User: The target is a HicB-like antitoxin of toxin-antitoxin system domain-containing protein from Desulfovibrionaceae.

Target sequence: MKRYYPCAIVPEDEGGYSVYFPDVPNCFTCGDTLEDALEMAEDVLAMMLQSMAEERKDIPEPSDIERVKRAVAAERAEGGLSMPDATVYQFVAAPSLDMVPVRVSVSFPKSVLALIDQKASVHGMTRSGFLARAAQAYGA

Starting minibinder sequence: EDSRELLRKFRLELHELVMEAARRVVELGKEDLIERAREDVRELIKSDGFDASDEALEYILRHFNRMLRRALRRYRAELQ

Folding the sequences together gives this model.
């Protein structure tokens, strides 16, 4: 099932659009046109969620348009100026995170690690690739 | 099209440069750090051995400028 995150697409005085996802920390981007901004929004959402998954952080749950509207209003109030409200609100599909690599630390005896690396090399694989394949192949 | 693909290639690094530049500008009060950050973006693109066109570089810098402006506004509001 795809997860959809709400964002604000805010026109800028100097032209172009800013994109902001309040549910995802530091998740923002921009574009020259609305269409460009929508494409960049998909890209940045994917980038930030994948980075969080790689770092084994909890993935924030998507909220609703009202949360986004409150975040935009708060930002404008903190900036001291109100802009004309031409903000576009949109839901953006997040990618599946099932295949995002997770970094882990493991310890092995030197001889076991040497065997792992030898077998990985023989099969033209990375250490982690070999270990993943070996785990899939291991019998019950 | 090509400019967007180049931007996607560096988007994590670019995002990190934006956040660091905004933090330093607000914390140190030195607006000249903005131009240094723009030069860091140019160096990032060139150091990868990528022969980016002037148009692609300008697109990336325009993207950087917009993101930086927003990050600066947010940091200034949070510190006041």
């Amino acid at each position: 099932m795809k997860r959809y995150y709400p964002c604000a697409i805010v026109p800028e005085d100097e032209g172009g659009y800013s994109v902001y996802f309040p549910d995802v920390p530091n998740c923002f981007t921009c574009g020259d046109t609305l269409e460009d901004a929508l494409e960049m929004a998909e890209d940045v959402l994917a980038m930030m969620l994948q980075s969080m998954a790689e770092e084994r952080k909890d993935i924030p749950e998507p909220s609703d348009i009202e949360r986004v509207k409150r975040a935009v209003a708060a930002e404008r109030a903190e900036g001291g100026l109100s802009m004309p409200d031409a903000t576009v609100y949109q839901f953006v599909a997040a990618p599946s995170l099932d295949m995002v690599p997770v970094r882990v630390s493991v310890s092995f005896p030197k001889s076991v690690l040497a065997l792992i690396d030898q077998k990985a090399s023989v099969h033209g694989m990375t250490r982690s690739g070999f270990l993943a394949r070996a785990a899939q192949a291991y019998g019950a | 099209e090509d400019s967007r693909e180049l931007l996607r290639k560096f988007r994590l690094e670019l995002h990190e440069l934006v956040m660091e530049a905004a933090r330093r500008v607000v914390e140190l009060g030195k607006e000249d750090l903005i131009e240094r950050a723009r030069e860091d973006v140019r160096e990032l693109i060139k150091s990868d051995g990528f022969d980016a066109s002037d148009e692609a570089l300008e697109y990336i810098l325009r993207h950087f400028n917009r993101m930086l402006r927003r990050a600066l506004r947010r940091y200034r509001a949070e510190l006041q």

Reply: The structures and outcomes here are all computational predictions, and none has been measured in an experiment.

User: What happens with R66P and M67Y in the binder's third helix?

Reply: This candidate scores below the starting design. Binder Arg66 forms a salt bridge with target Asp32 and a hydrogen bond to the Gly15 backbone; proline loses both and may distort the helix. Binder Tyr67 hydrogen-bonds to target Thr29 but gives up methionine's contact with Phe28.

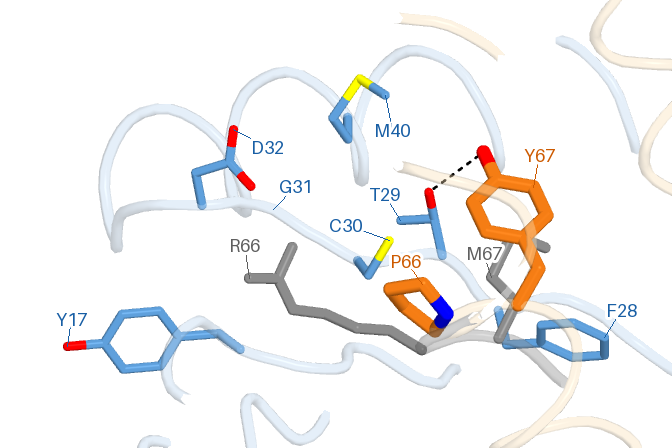
R66P and M67Y near target Phe28, Thr29, Cys30 and Asp32, with old side chains gray, new ones orange and target residues blue. Throughout, dashed lines are the polar contacts of just the one model drawn; some don't hold up in repeat predictions, and the text doesn't count them.

User: What about R62E with R70H, in the same helix?

Reply: The score is about the same, so the starting design stays. The binder loses salt bridges from Arg62 to target Asp32 and from Arg70 to target Glu75. In possible compensation, its His70 rests against the target's aromatic Tyr20 and Phe28, and its Arg74 takes over the pairing with Glu75.

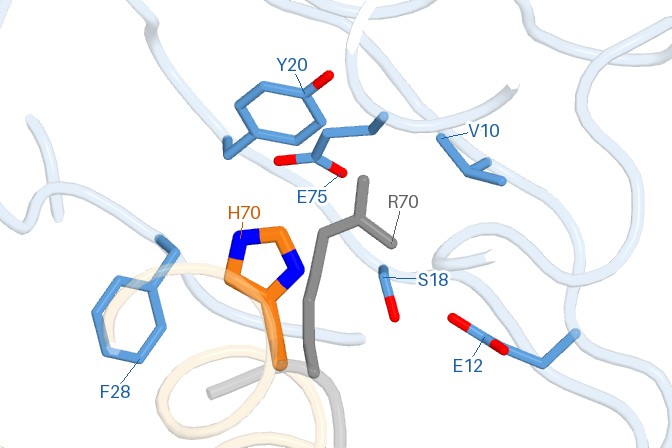
R70H beside target Tyr20, Phe28 and Glu75.

User: And Y59E with H63Q, also in helix 3?

Reply: These are expected to hurt. Binder Tyr59 hydrogen-bonds to target Asp36, whereas glutamate brings a negative charge near Asp32, probably causing repulsion. Binder Gln63 gains a hydrogen bond to target Asp32 but loses histidine's contacts with Thr29 and Met40.

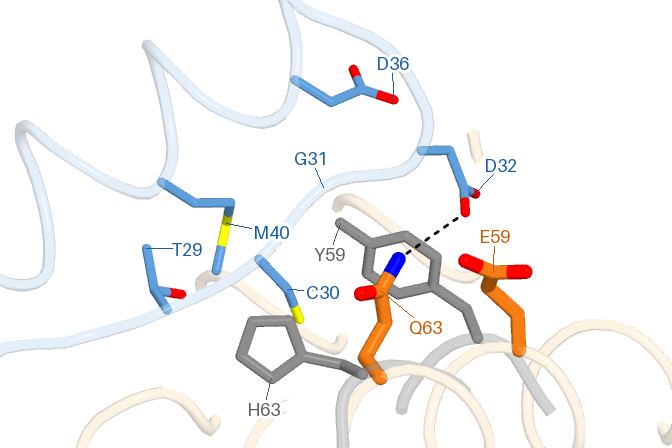
H63Q and Y59E near target Thr29, Asp32, Asp36 and Met40.

User: How do L12Q in helix 1 and M67I fare?

Reply: They leave the score essentially unchanged and are not kept. Binder Gln12 lies against target Met47 as leucine does, while binder Ile67 keeps the contact with target Phe28 and adds Thr29. Preserving that packing may explain the tolerance.

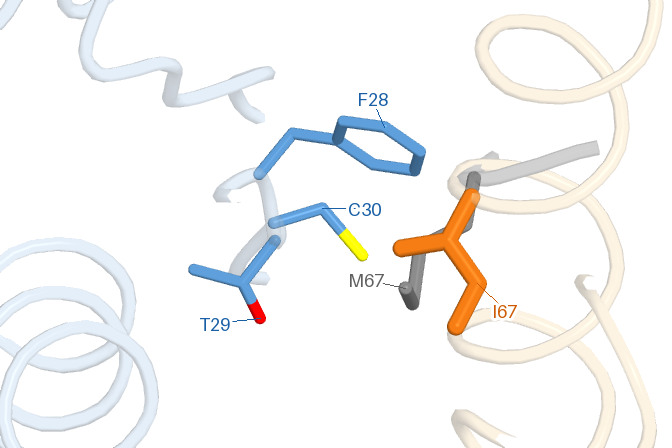
M67I beside target Phe28, Thr29 and Cys30.

User: What do M19R in helix 1 and H63G do?

Reply: The candidate scores below the best design so far. Binder Met19 covers target Asn26 and Phe28, which arginine only grazes. Glycine at binder position 63 has no side chain to reach target Thr29 or Met40, and it also tends to destabilize helices.

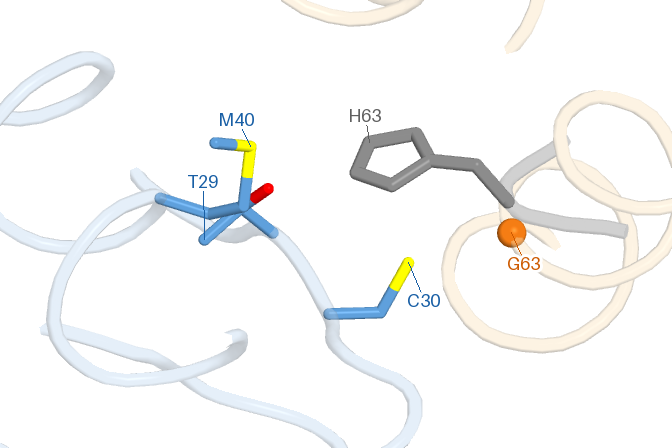
H63G near target Thr29, Cys30 and Met40.

User: How about H15V in helix 1, with A77Y near the end of helix 3?

Reply: This pair is expected to hurt. Binder His15 hydrogen-bonds to the backbone of target Asn26 and nestles against Phe28 and Met47. Valine is shorter, cannot make that bond and only brushes Asn26. Binder Tyr77 touches target Glu78 just as alanine does, so position 15 is the likelier cause.

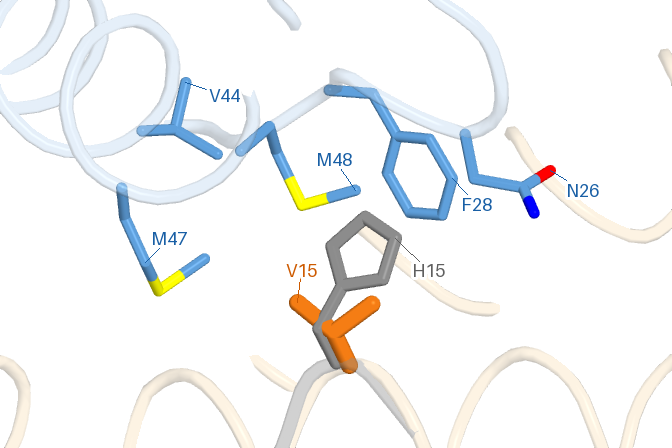
H15V among target Asn26, Phe28 and Met47.

User: What about L7A and V18L, both in helix 1?

Reply: They score below the best design so far. Beforehand, binder Leu7 lightly touches target Met40 and binder Val18 meets target Phe28. Afterward the binder cannot be placed reliably on the target, so contacts offer no explanation.

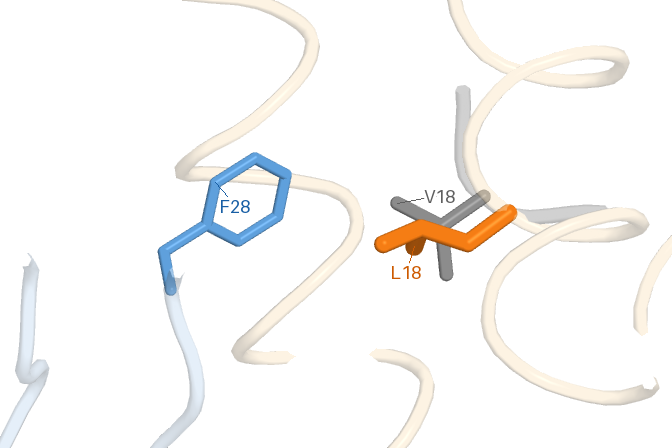
V18L with target Phe28.

User: And R4H with R11K, along the same helix?

Reply: There is no appreciable change in score. Binder His4 replaces arginine's salt bridges to target Asp36 and Glu39 with a hydrogen bond to Asp36. Binder Lys11 stays against target Met47 but lets go of Asp43. A new salt bridge from binder Arg73 to target Glu75 may offset these losses. Neither substitution is kept.

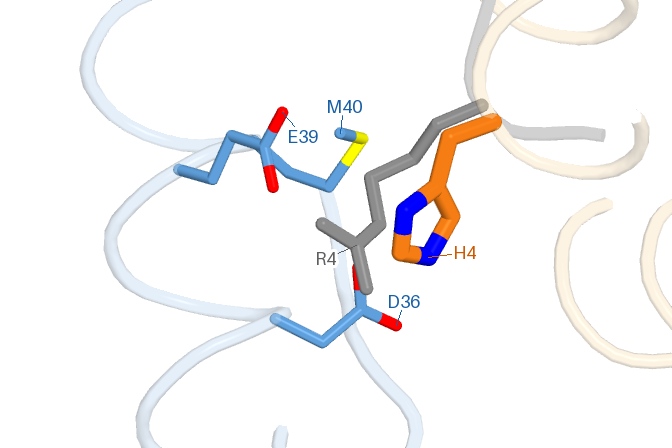
R4H near target Asp36, Glu39 and Met40.

User: What if R11K comes with A77G instead?

Reply: That scores level with the best design so far and is set aside. Binder Lys11 again keeps target Met47 without Asp43, and binder Gly77 loosens alanine's contact with target Glu78. Neither lost contact appears essential.

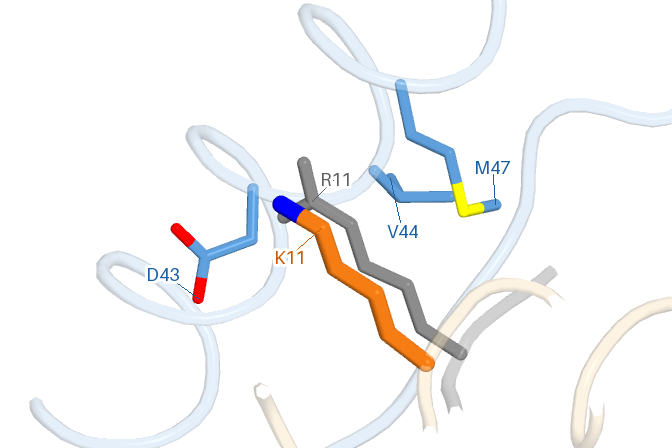
R11K beside target Asp43, Val44 and Met47.

User: How does H15V do alongside H63Y?

Reply: The combination is expected to hurt. Binder Val15 again loses the hydrogen bond to target Asn26 and the packing against Phe28 and Met47. Binder Tyr63 lies on target Thr29 and Cys30, but without histidine's hydrogen bond or Met40 contact. Either substitution could be responsible.

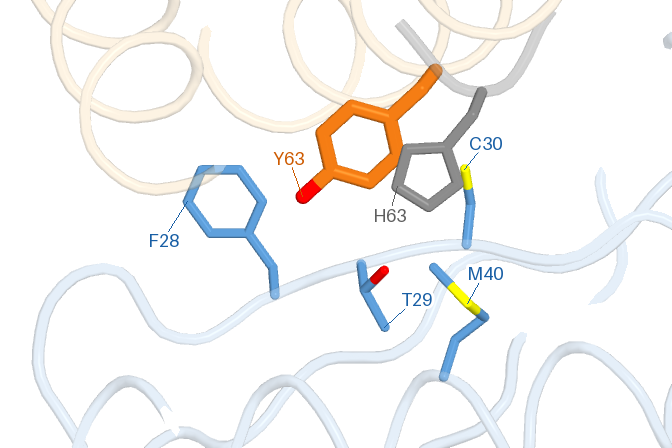
H63Y near target Thr29, Cys30 and Met40.

User: And H15L with R70N?

Reply: This candidate scores below the best design so far. Binder Leu15 reaches target Phe28 but loses Asn26 and Met47, suggesting that a nonpolar side chain does only part of histidine's job. Binder Asn70 exchanges the salt bridge to target Glu75 for a hydrogen bond to the Val19 backbone and contact with Phe28.

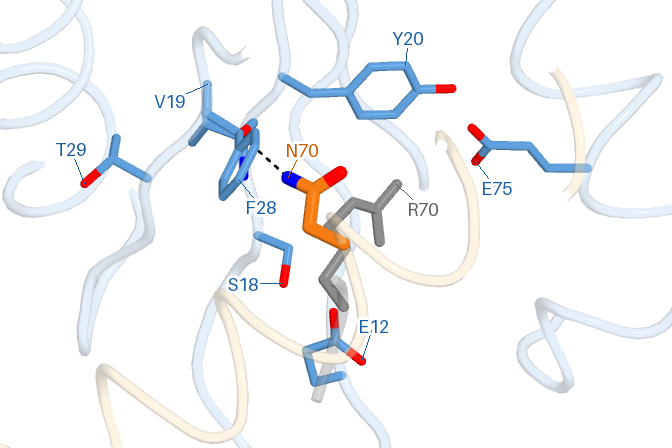
R70N near target Val19, Phe28 and Glu75.

User: What do R8M and M19L do in helix 1?

Reply: They are expected to help, and this becomes the best design so far. Binder Arg8 forms salt bridges with target Glu39 and Asp43, while methionine settles against Met40 and Asp43. Covering the nonpolar Met40 may be worth more than those charge pairs, which compete with water. Binder Leu19 keeps the contacts with target Asn26 and Phe28 and may also contribute.

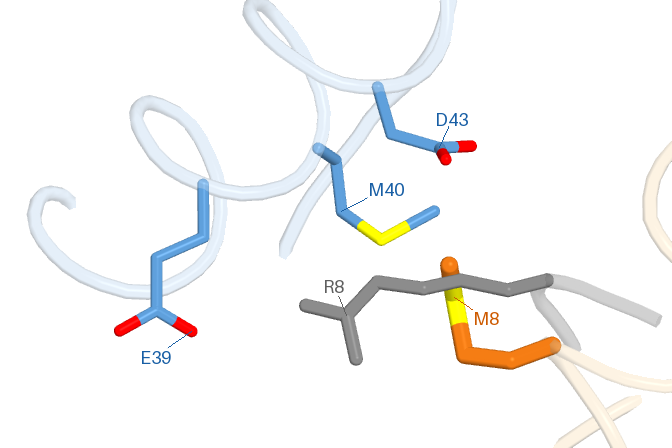
R8M beside target Glu39, Met40 and Asp43.

User: What about adding R4K and R70I?

Reply: The result scores above the best design so far, and both substitutions carry forward. Binder Lys4 preserves the salt bridges to target Asp36 and Glu39. At binder position 70, isoleucine gives up arginine's hydrogen bond to target Ser18 and salt bridge to Glu75, but packs against Ser18, Tyr20 and Phe28. A nonpolar side chain plausibly suits this aromatic strand surface. Binder Arg73 and Arg74 also gain contacts with target Tyr20 and Phe28, respectively.

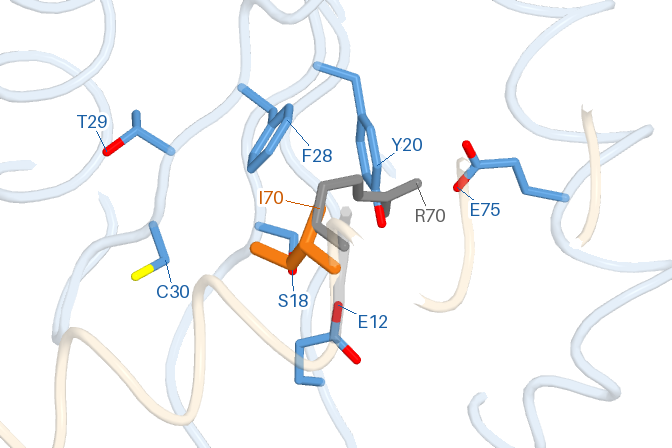
R70I among target Ser18, Tyr20, Phe28 and Glu75.

User: How do R11E and R66E fare?

Reply: The score holds about steady, and neither is kept. The binder's arginines pair with target Asp43 and Asp32, whereas its glutamates sit near like charges, Glu11 by target Asp43 and Glu66 by target Glu14. Binder Arg73 gains contacts with target Gly80, but the contacts do not really explain why the reversals are tolerated.

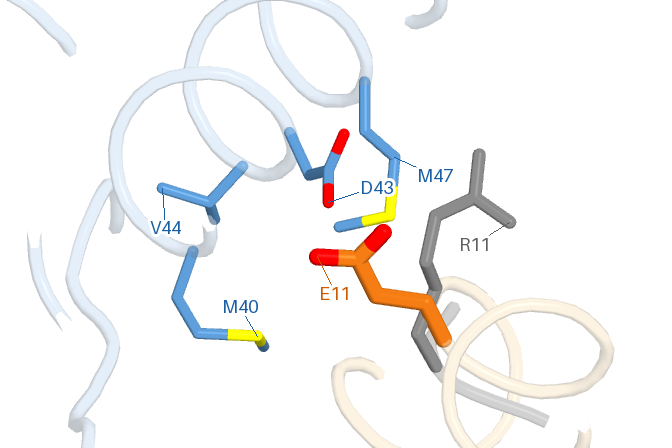
R11E near target Asp43 and Met47.

User: And M67V with R69E?

Reply: This pair scores above the best design so far and takes its place. Binder Val67 covers target Phe28, Thr29 and Cys30, as methionine now does, and its less flexible side chain may be easier to hold in place. Binder Glu69 loses arginine's salt bridge to target Glu14 and has no lasting target contact. With no new contacts, the cause of the gain is uncertain.

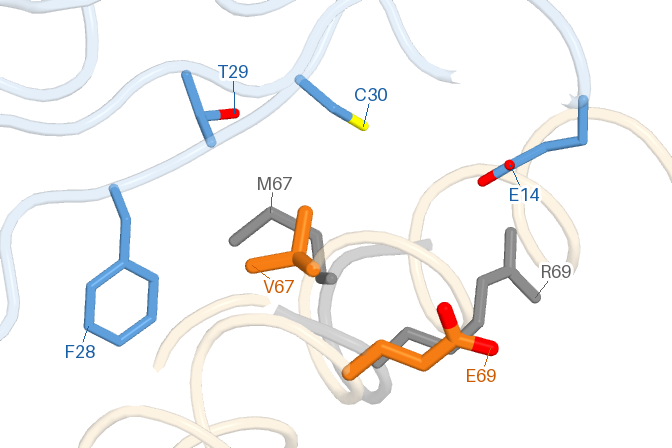
M67V and R69E near target Glu14, Phe28, Thr29 and Cys30.

User: What happens with M8R and K9R in helix 1?

Reply: They are expected to hurt. Binder Arg8 regains a salt bridge to target Glu39 but loses methionine's packing against Met40 and Asp43. Binder position 9 has no consistent target contact with either side chain, so the result supports a preference for methionine at position 8.

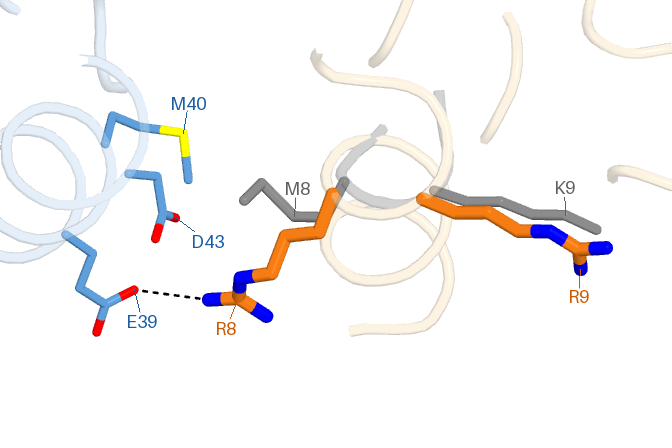
M8R beside target Glu39, Met40 and Asp43.

User: How about R11M with A77R?

Reply: The candidate scores below the best design so far. Binder Met11 trades the salt bridge to target Asp43 for packing across Met40, Asp43, Val44 and Met47. Binder Arg77 reaches target Glu75 and Glu78, where alanine only skims Glu78. Elsewhere, binder His15, Ile70 and Tyr75 lose contacts with target Met48, Ser18 and Asn26, respectively, so the added packing may disturb the wider fit. The lost salt bridge alone is an unlikely cause, since the Glu11 candidate tolerates its absence.

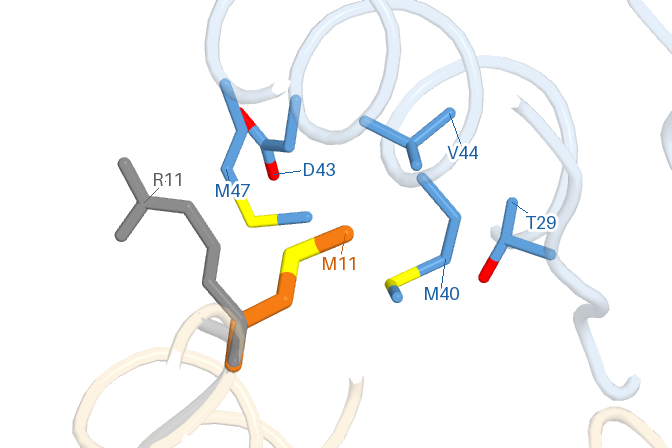
R11M near target Met40, Asp43, Val44 and Met47, with the old binder laid onto the new pose.

User: Which design is best overall?

Reply: The one carrying R4K, R8M, M19L, M67V, R69E and R70I scores far above the start and has a confidently predicted interface.

Final sequence: EDSKELLMKFRLELHELVLEAARRVVELGKEDLIERAREDVRELIKSDGFDASDEALEYILRHFNRVLEIALRRYRAELQ

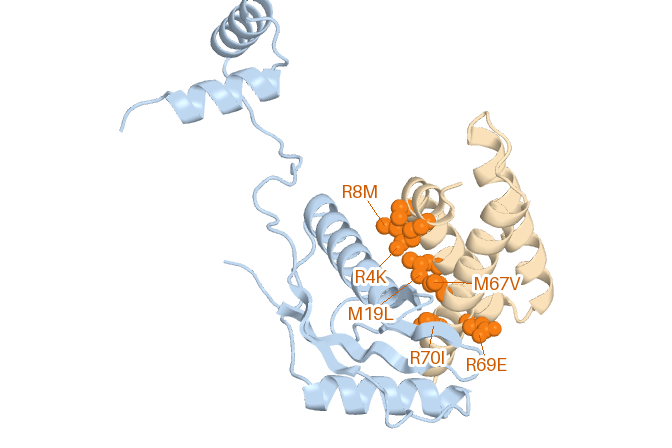
The final complex, with the target pale blue, the binder pale orange and side chains that differ from the start as orange spheres.

User: What does this target want from a binder?

Reply: The predictions favor nonpolar packing around target Phe28, supplied by binder Leu19, Val67, Ile70 and Ala71, with Ile70 also covering target Tyr20. Along the target's helix, they favor binder Met8 against Met40, with binder Leu12 meeting Met47. Because substitutions come in pairs, each individual preference is an inference.

They also favor keeping binder His15, which combines packing with a hydrogen bond to the backbone of target Asn26, and binder His63, against target Cys30. Every candidate replacing either histidine scores lower.

Positive side chains at binder positions 4, 11, 66 and 74 complement target Asp36 and Glu39, Asp43, Asp32 and Glu75, respectively, though salt bridges often appear dispensable. The predictions argue against arginine at binder position 8 and, more tentatively, against arginine at 19, glutamate at 59 and proline at 66. They favor packing that preserves the overall fit, since extra contacts at one position can come with losses elsewhere.